Client: The target is an LpdD-like chaperone-like domain-containing protein from Clostridium, possibly just one domain of it, and the binder is a nanobody.

Target sequence: MIQINRKLNRIEIQLVAFDMGKDICIILTGGEAHLGSVTIGIQDYSPETFPIGTHKEYVITEMLGEILKKRYSGNFAICCGIHLDNITKEEISDITSLSCQMVEEMCLQLKMKE

Starting nanobody: QVQLVESGGGSVQPGESLRLSCQASGRDFTIIMMAWYRQAPGKQRELVARIFLGSIISYGDSAWGRFTISRDNTRNTVYLQMTSLNVEDTAVYYCNGFIVDEDSDDFGDDYWGRGTQVTVSS

Predicted structure:
Amino acid sequence: MIQINRKLNRIEIQLVAFDMGKDICIILTGGEAHLGSVTIGIQDYSPETFPIGTHKEYVITEMLGEILKKRYSGNFAICCGIHLDNITKEEISDITSLSCQMVEEMCLQLKMKE
Amino acid sequence: QVQLVESGGGSVQPGESLRLSCQASGRDFTIIMMAWYRQAPGKQRELVARIFLGSIISYGDSAWGRFTISRDNTRNTVYLQMTSLNVEDTAVYYCNGFIVDEDSDDFGDDYWGRGTQVTVSS
Repeated sequence: MIQINRKLNRIEIQLVAFDMGKDICIILTGGEAHLGSVTIGIQDYSPETFPIGTHKEYVITEMLGEILKKRYSGNFAICCGIHLDNITKEEISDITSLSCQMVEEMCLQLKMKE
Repeated sequence: QVQLVESGGGSVQPGESLRLSCQASGRDFTIIMMAWYRQAPGKQRELVARIFLGSIISYGDSAWGRFTISRDNTRNTVYLQMTSLNVEDTAVYYCNGFIVDEDSDDFGDDYWGRGTQVTVSS
């Protein structure tokens, strides 16, 4: 199990990753945690995204899916739910950048465990 | 309100190049993702190229190796450099953006341009 935490002002994001053999399940949460989107990567296929209701975290899970498609050889699932009241456009940008950094760090930790 | 305006379309001969531009304009917004889609007559709209914040890029199958997406954040403009064009690239090219403005109540909304025609003919 990998756990990565990042804090920037009121933004607090947690990444938790569980190995499932050669595959991986990733949970990305922040603020009031929930399930907003799931992106699934299957080798040799384009990642597929399932938005939950009207939640828009799919932009985050799709972006992270593109990173993992290039960096990770196993199948993956990325679940994301991040909610901050009165979120600003600067905070959305920060969350996006932090999420990328956290997934990159996760990939480095996976390589060191091999 | 954010508006996306494409430019750079036109008619060219096979083997030639074109550069498409899409500029986002409006009040107080942030671009999370910009993309190019295309739709040829009688076909469904398909992804050509997509660029996320942080310069994470993906290409559709038809664009691989021939097209390059890039972004100028100071001008809120995304480009599609198309090379080695052939007749199968004839289509209307649409700009798409996932954009946050002051009225967004979540991670933003999708915006679409009106499209620009690209015609490749001998």

Where is the site?

Consultant: It is mostly helical, spanning target residues K56 to K70 and K89 to S97, with nearby loops and I82 on a strand. Numbering is sequential along each chain, not an antibody scheme. All structures and effects on binding here are model predictions, untested by experiment. Each variant is compared with the template, the best design so far.

Client: What do the CDR3 replacements E102D and D110Y do?

Consultant: They are expected to reduce affinity. D102 trades a salt bridge with the target's K89 for a hydrogen bond to its backbone. D110 only grazes target Y58, whereas Y110 lies against V59 and M63 and hydrogen-bonds to the V59 backbone. However, the pose shifts and the binder's R50 loses its salt bridge to target E62, which may outweigh the added packing.

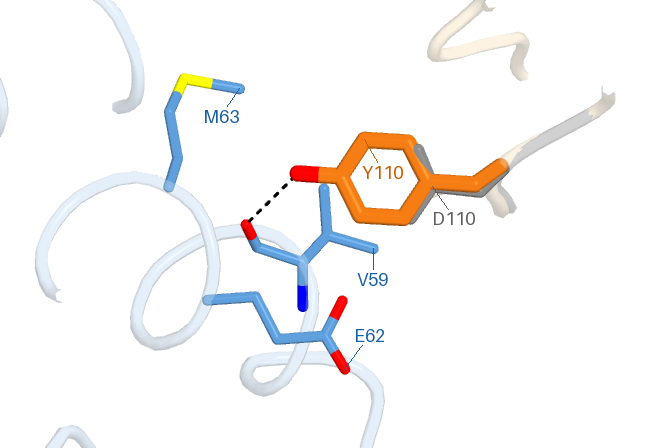
D110Y near target V59, E62 and M63, with the old binder laid onto the new pose, the old side chain gray, the new one orange and target residues blue. These views use one predicted model apiece and draw its polar contacts as dashes; the description keeps to bonds found in a majority of the models.

Client: What about I56G in CDR2 with F107Y in CDR3?

Consultant: That scores far below the template, with no reliable pose. The binder's I56 covers target M63, I67 and C100, packing that glycine cannot supply. F107 nestles among target K56, E57, I82, I92 and I95, a largely oily pocket that may not suit a hydroxyl. Either replacement could be responsible.

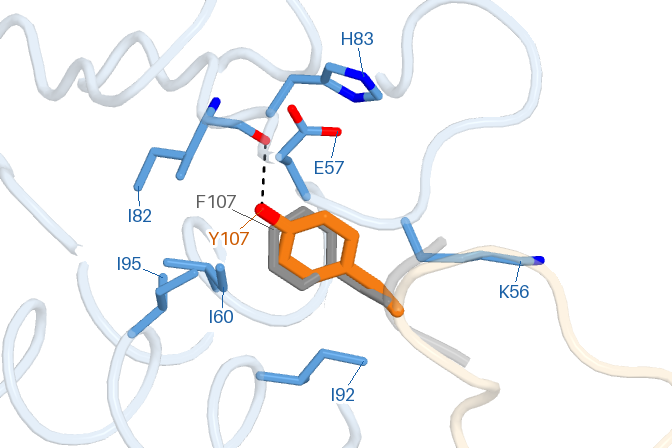
F107Y with target K56, E57, I60, I82, I92 and I95.

Client: And M33S in CDR1, plus V100I and D106T in CDR3?

Consultant: Binding is predicted to be much weaker, and the variant cannot be placed with confidence. In the template, M33 has no lasting contact, V100 touches target K89 and I92, and D106 hydrogen-bonds to the target's K56 backbone. Crowding or a lost bond is plausible, but the cause is unresolved.

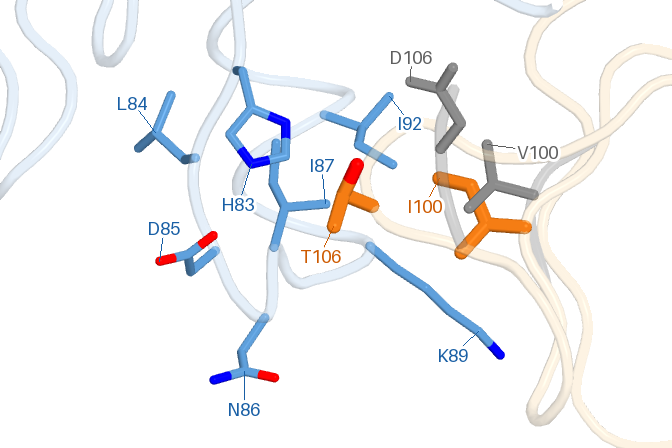
D106T and V100I near target H83, I87, K89 and I92.

Client: Suppose CDR1 takes I32D and CDR3 takes G108N?

Consultant: This is computed to be highly unfavorable, leaving the pose uncertain. I32 rests on the target's V59 and I92, where burying a charge would be costly. G108 makes a backbone hydrogen bond to target K56, perhaps in a conformation that needs glycine.

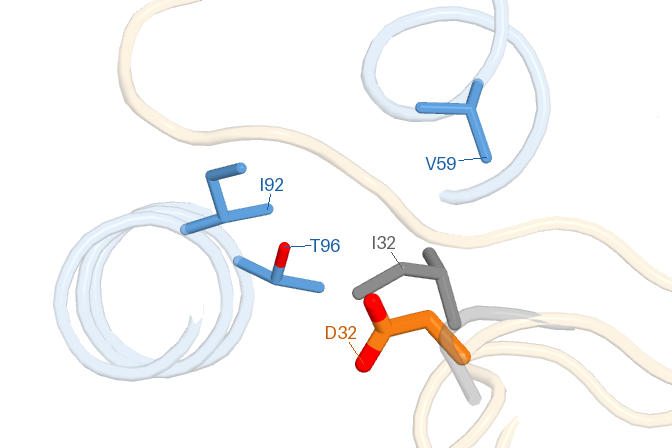
I32D near target V59, I92 and T96, with the variant laid onto the earlier pose.

Client: How does I57F in CDR2 fare with G108A?

Consultant: It is expected to hurt badly, and no dependable complex emerges. Both original residues hydrogen-bond through their backbones, I57 to target K70 and G108 to target K56. Larger side chains might disturb the geometry those bonds require.

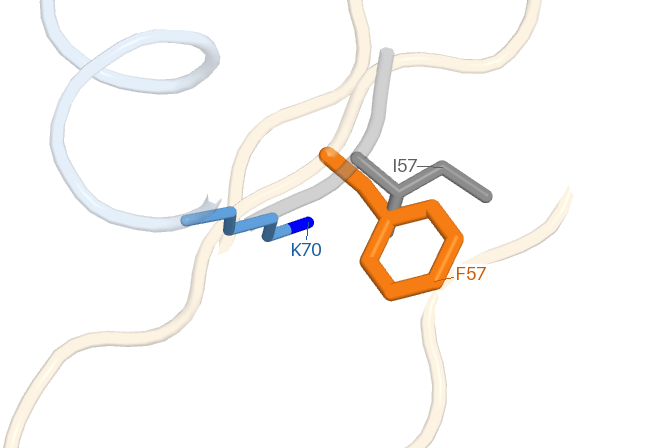
I57F beside target K70.

Client: What happens with D28I in CDR1 and I56F?

Consultant: Predicted affinity drops sharply, and the binding mode is unclear. Isoleucine cannot maintain D28's salt bridge with target K89, and a rigid ring may fit poorly where I56 meets target M63, I67 and C100.

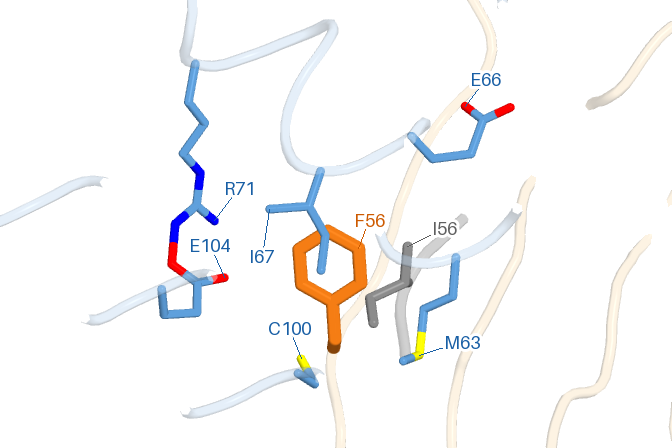
I56F near target M63, E66, I67 and C100.

Client: And D28R with F52L in CDR2?

Consultant: The pair scores well below the template, without a trustworthy pose. Arginine puts a positive charge where aspartate pairs with target K89. Leucine lacks the flat ring that F52 lays against target E62 and M63. Either could matter.

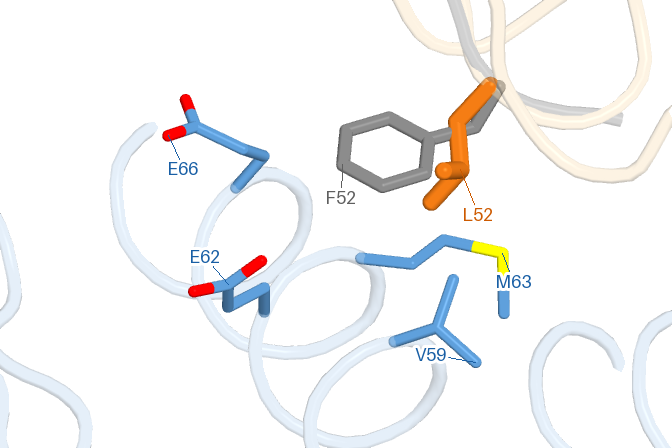
F52L near target V59, E62, M63 and E66, with the variant laid onto the earlier pose.

Client: What of T30I in CDR1 together with I56V?

Consultant: They are expected to enhance affinity greatly, and this variant becomes the template. T30 touches only target K89, while I30 extends across K89, E90 and S93. The shorter V56 gives up target C100 but retains M63 and I67. Broader packing at position 30 is a likely explanation, since even charged residues offer hydrocarbon surface, though the replacements are not separated.

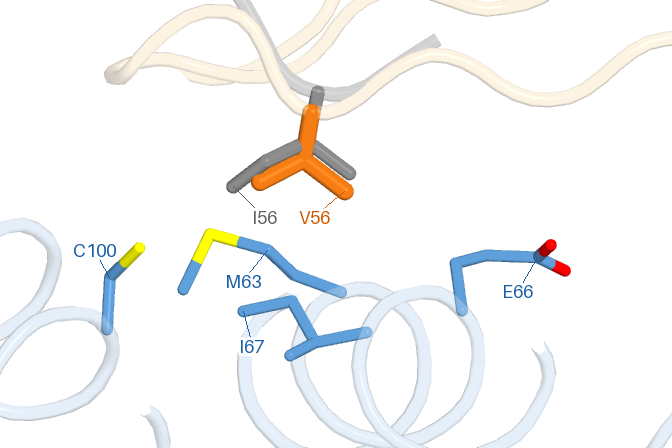
I56V with target M63, E66, I67 and C100.

Client: On that template, what do L53Q and S58A in CDR2 do?

Consultant: Predicted binding is about the same, so the template stays. Q53 keeps leucine's packing on target S93 and T96, and its amide adds hydrogen bonds to S93, including the backbone, and to S97. A58 touches target E66 as serine does. The binder's E102 loses its salt bridge to target K89, possibly offsetting a gain.

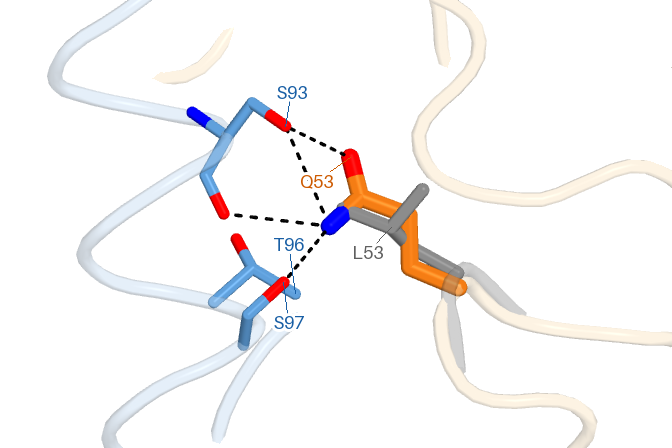
L53Q with target S93, T96 and S97.

Client: How about S58V with D109E in CDR3?

Consultant: That is computed to be strongly unfavorable. V58 still touches target E66, and E109 preserves the salt bridge to target K56. The losses lie elsewhere: the binder's R50 parts from target E62 and E66, and I32 from target V59. A branched valine or a longer acid may nudge these neighbors out of register.

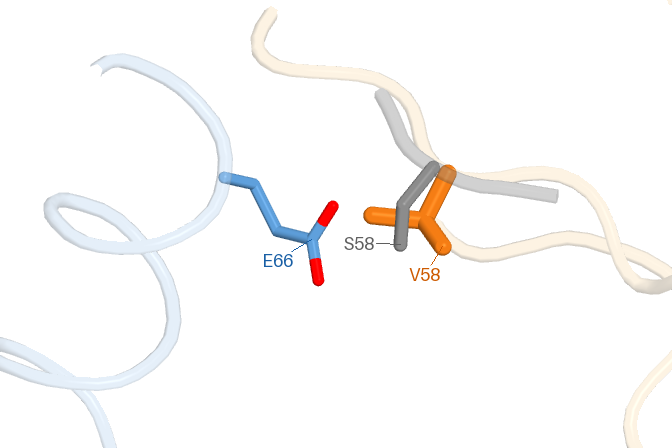
S58V beside target E66.

Client: What if CDR3 carries D101W, D105P and G108E?

Consultant: The variant is predicted to bind more weakly. W101, like the aspartate, merely brushes target K89. P105 loses a faint contact with target I87, and E108 lacks glycine's backbone bond to target K56. Binder R50 also lets go of target E66, and I32 exchanges target V59 for S93. The added bulk seems to buy little.

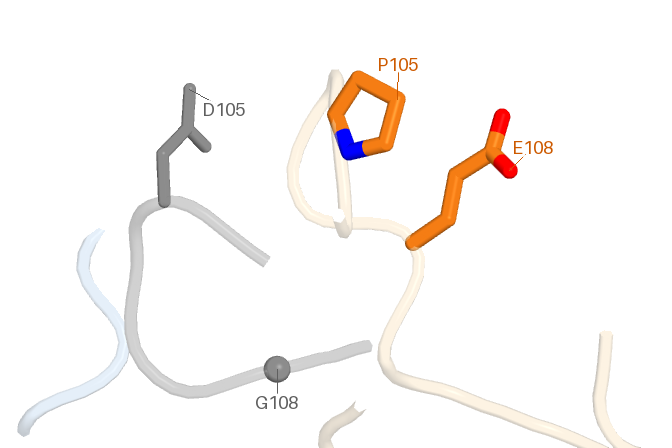
G108E and D105P, with the old binder laid onto the new pose and no target residue close enough to draw.

Client: And R50E in CDR2 alongside D106F?

Consultant: A large reduction in affinity is expected, with no credible pose. R50 bridges the target's E62 and E66, so glutamate there would turn attraction into repulsion. D106F removes an acid near target E57 but adds bulk by K56. The charge reversal is the natural suspect, though it is not isolated.

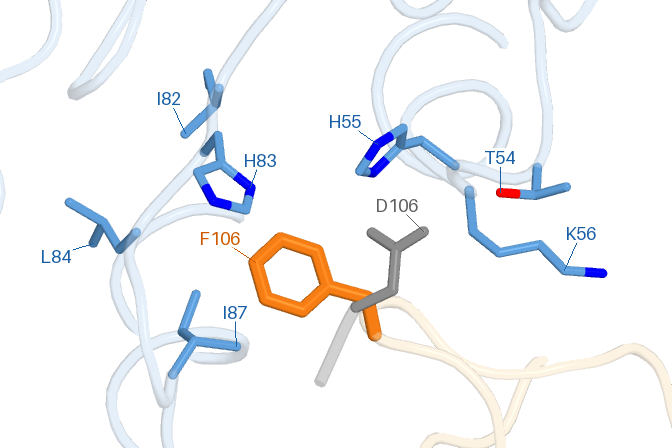
D106F near target H55, K56, I82 and I87.

Client: What do I30V and L53F give?

Consultant: They score below the template. V30 keeps target K89 but no longer reaches E90 or S93. F53 holds target T96 yet loses leucine's contact with S93. Both cover less of this helix, which probably explains the decline.

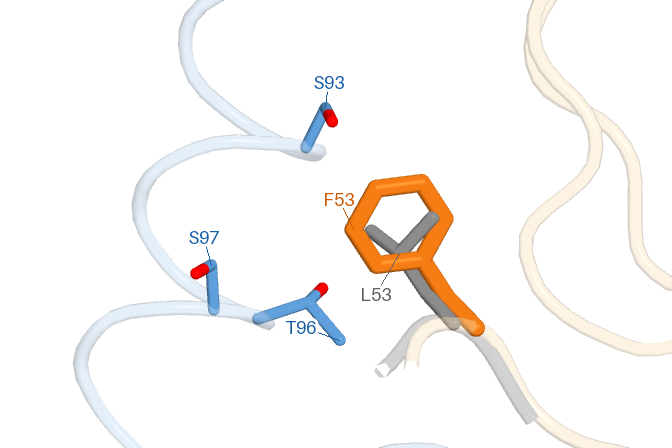
L53F with target S93, T96 and S97.

Client: How do L53Q, V56I and D106G combine?

Consultant: No real change in affinity is expected, and the template stands. Q53 again hydrogen-bonds to target S93 and S97, while I56 covers target M63 and I67 just as valine does. G106 escapes the like charge of target E57 but forfeits packing on K56, only skimming I87 and I92. Gains and losses may cancel.

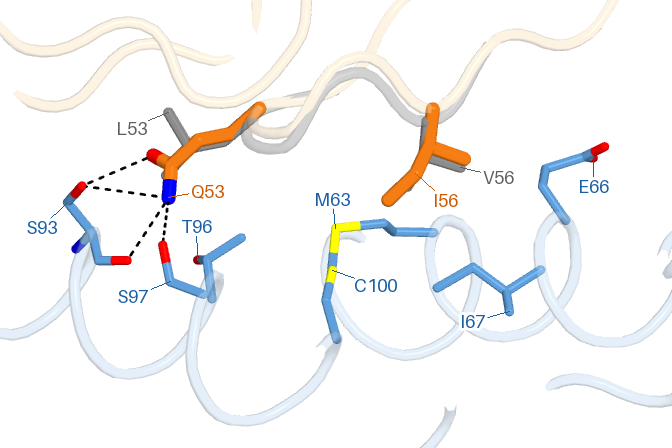
L53Q and V56I with target M63, I67, S93, T96 and S97.

Client: What about F52L paired with S58T?

Consultant: This is expected to hurt severely, and the pose is undetermined. In the template, F52 spans target V59, E62 and M63, and S58 sits against target E66. Both variants with leucine at 52 fare poorly, as do both with a branched residue at 58, so either is suspect.

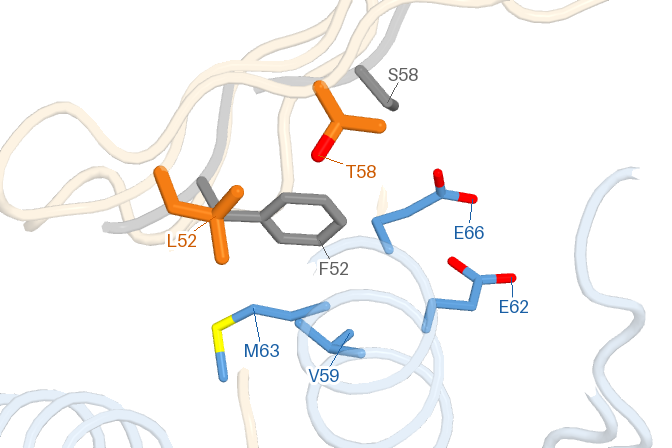
F52L and S58T near target V59, E62, M63 and E66.

Client: And I57R with S104D in CDR3?

Consultant: Much weaker binding is predicted. R57 retains the backbone bond to target K70, though it brings a positive charge near that lysine. D104 drops serine's slight contact with target I87. Binder I32 loses target V59, and F107 loses target I95, suggesting looser hydrophobic packing, but the contacts do not fully explain so large a drop.

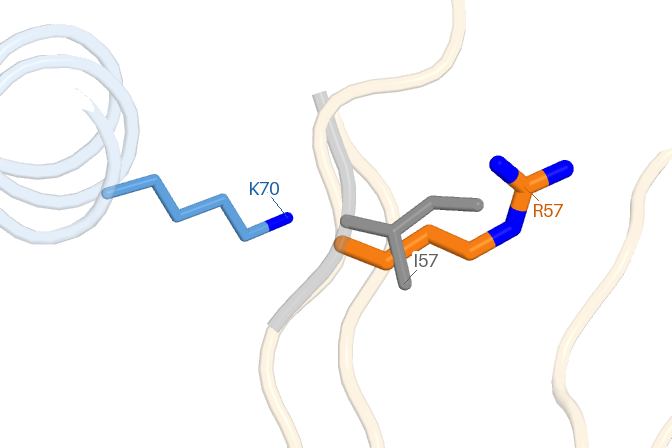
I57R beside target K70.

Client: What comes of D28S, L53Q and D110E?

Consultant: The combination is computed to be favorable, and all three pass into the template. S28 hydrogen-bonds to target K89 in place of aspartate's salt bridge and packing. Q53 adds its bonds to target S93 and S97, while E110 loses aspartate's hydrogen bond to target Y58. Glutamine suits those serines chemically, but its earlier variants only tie, so it cannot take sole credit.

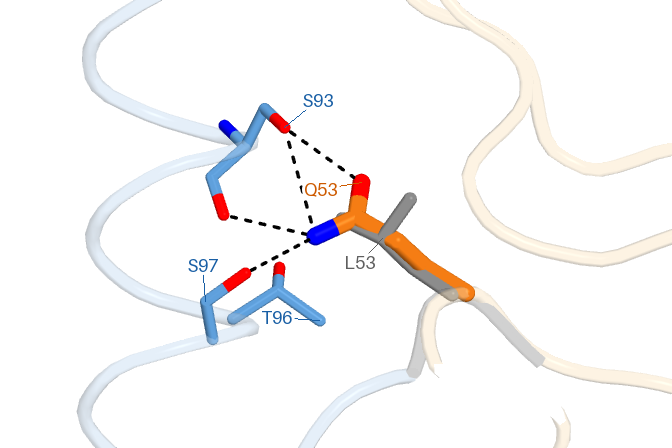
L53Q among target S93, T96 and S97.

Client: What about F98V, V100M and F107S, all in CDR3?

Consultant: They score far below the template. V98 keeps target K56 and V59 but loses Y58. S107 touches only target H55 and K56, vacating the pocket of I60, I82, I92 and I95. M100 adds target I87 and T88 to valine's K89 and I92, apparently too little compensation for removing the rings. Binder I30 also slips off target E90 and S93, and R50 off E66.

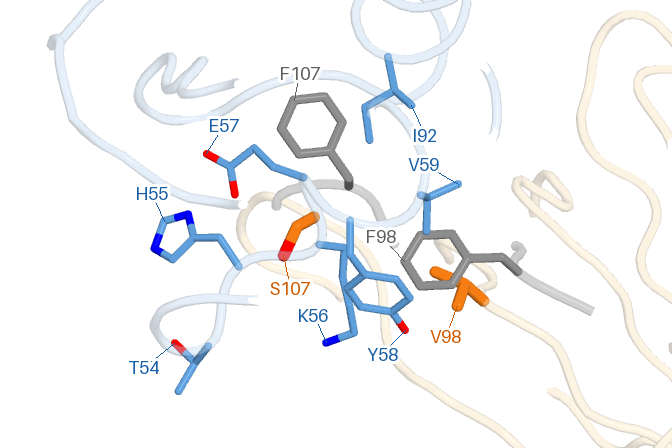
F107S and F98V near target H55, K56, Y58, V59 and I92.

Client: And M33R with E102D?

Consultant: The variant is predicted to bind more tightly and becomes the template. M33 hardly reaches target V59, whereas R33 forms a salt bridge with target E62. D102 pairs with target K89, where this template's E102 has no stable contact. Binder I32 gains target S93 and E110 bonds to target Y58, although F52 loses target V59. Better charge pairing probably helps, but E102D also appears in a weaker variant, so its value may depend on context.

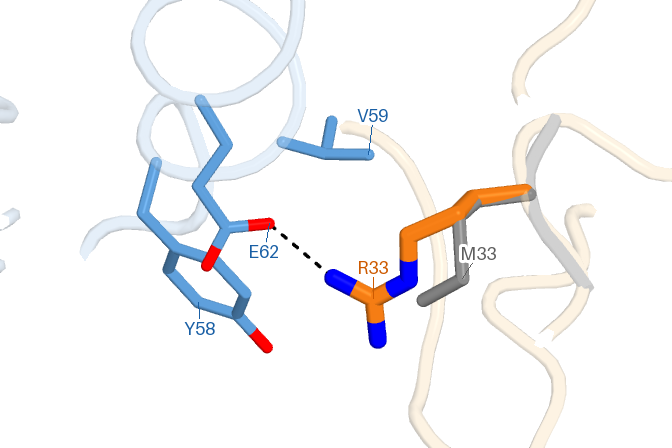
M33R with target Y58, V59 and E62.

Client: Which design is best overall?

Consultant: This one, carrying D28S, T30I, M33R, L53Q, I56V, E102D and D110E. It scores far above the start, and its modelled interface is confident.

Final nanobody: QVQLVESGGGSVQPGESLRLSCQASGRSFIIIRMAWYRQAPGKQRELVARIFQGSVISYGDSAWGRFTISRDNTRNTVYLQMTSLNVEDTAVYYCNGFIVDDDSDDFGDEYWGRGTQVTVSS

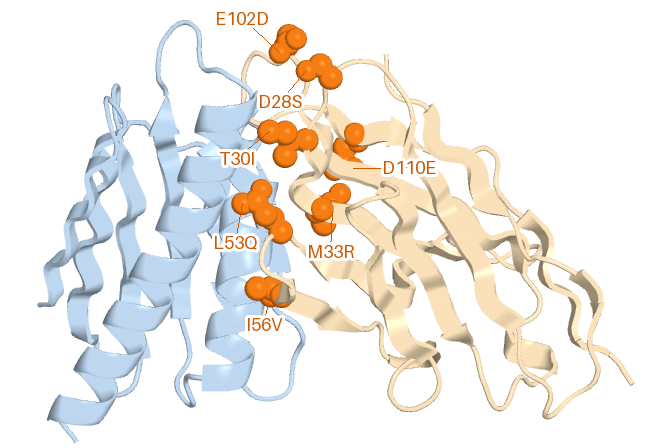
The whole final complex, with the target pale blue, the binder pale orange and side chains that differ from the start as orange spheres.

Client: So what does this target want from a binder?

Consultant: The predictions favor close hydrophobic packing bordered by complementary charges. On the binder, keep F107 in the target's isoleucine-lined pocket, F98 against target Y58 and V59, and F52 over target E62 and M63. Aliphatic side chains suit the remaining packing: isoleucine at binder positions 30 and 32, valine at 100, and valine or isoleucine at 56.

Around these, the predictions favor binder R33 and R50 facing the target's acidic E62 and E66 patch, and D102 and D109 facing target K89 and K56. Binder S28 and Q53 supply hydrogen bonds to target K89 and the S93 and S97 pair. Keep position 58 small, and preserve I57 and G108 with their backbone bonds.

Avoid shrinking the aromatics, burying charge at 32, reversing the charge at 50, branching at 58 or adding a side chain at 108. These cautions are inferences from combined replacements, and a new contact is a doubtful gain when it costs the established ones.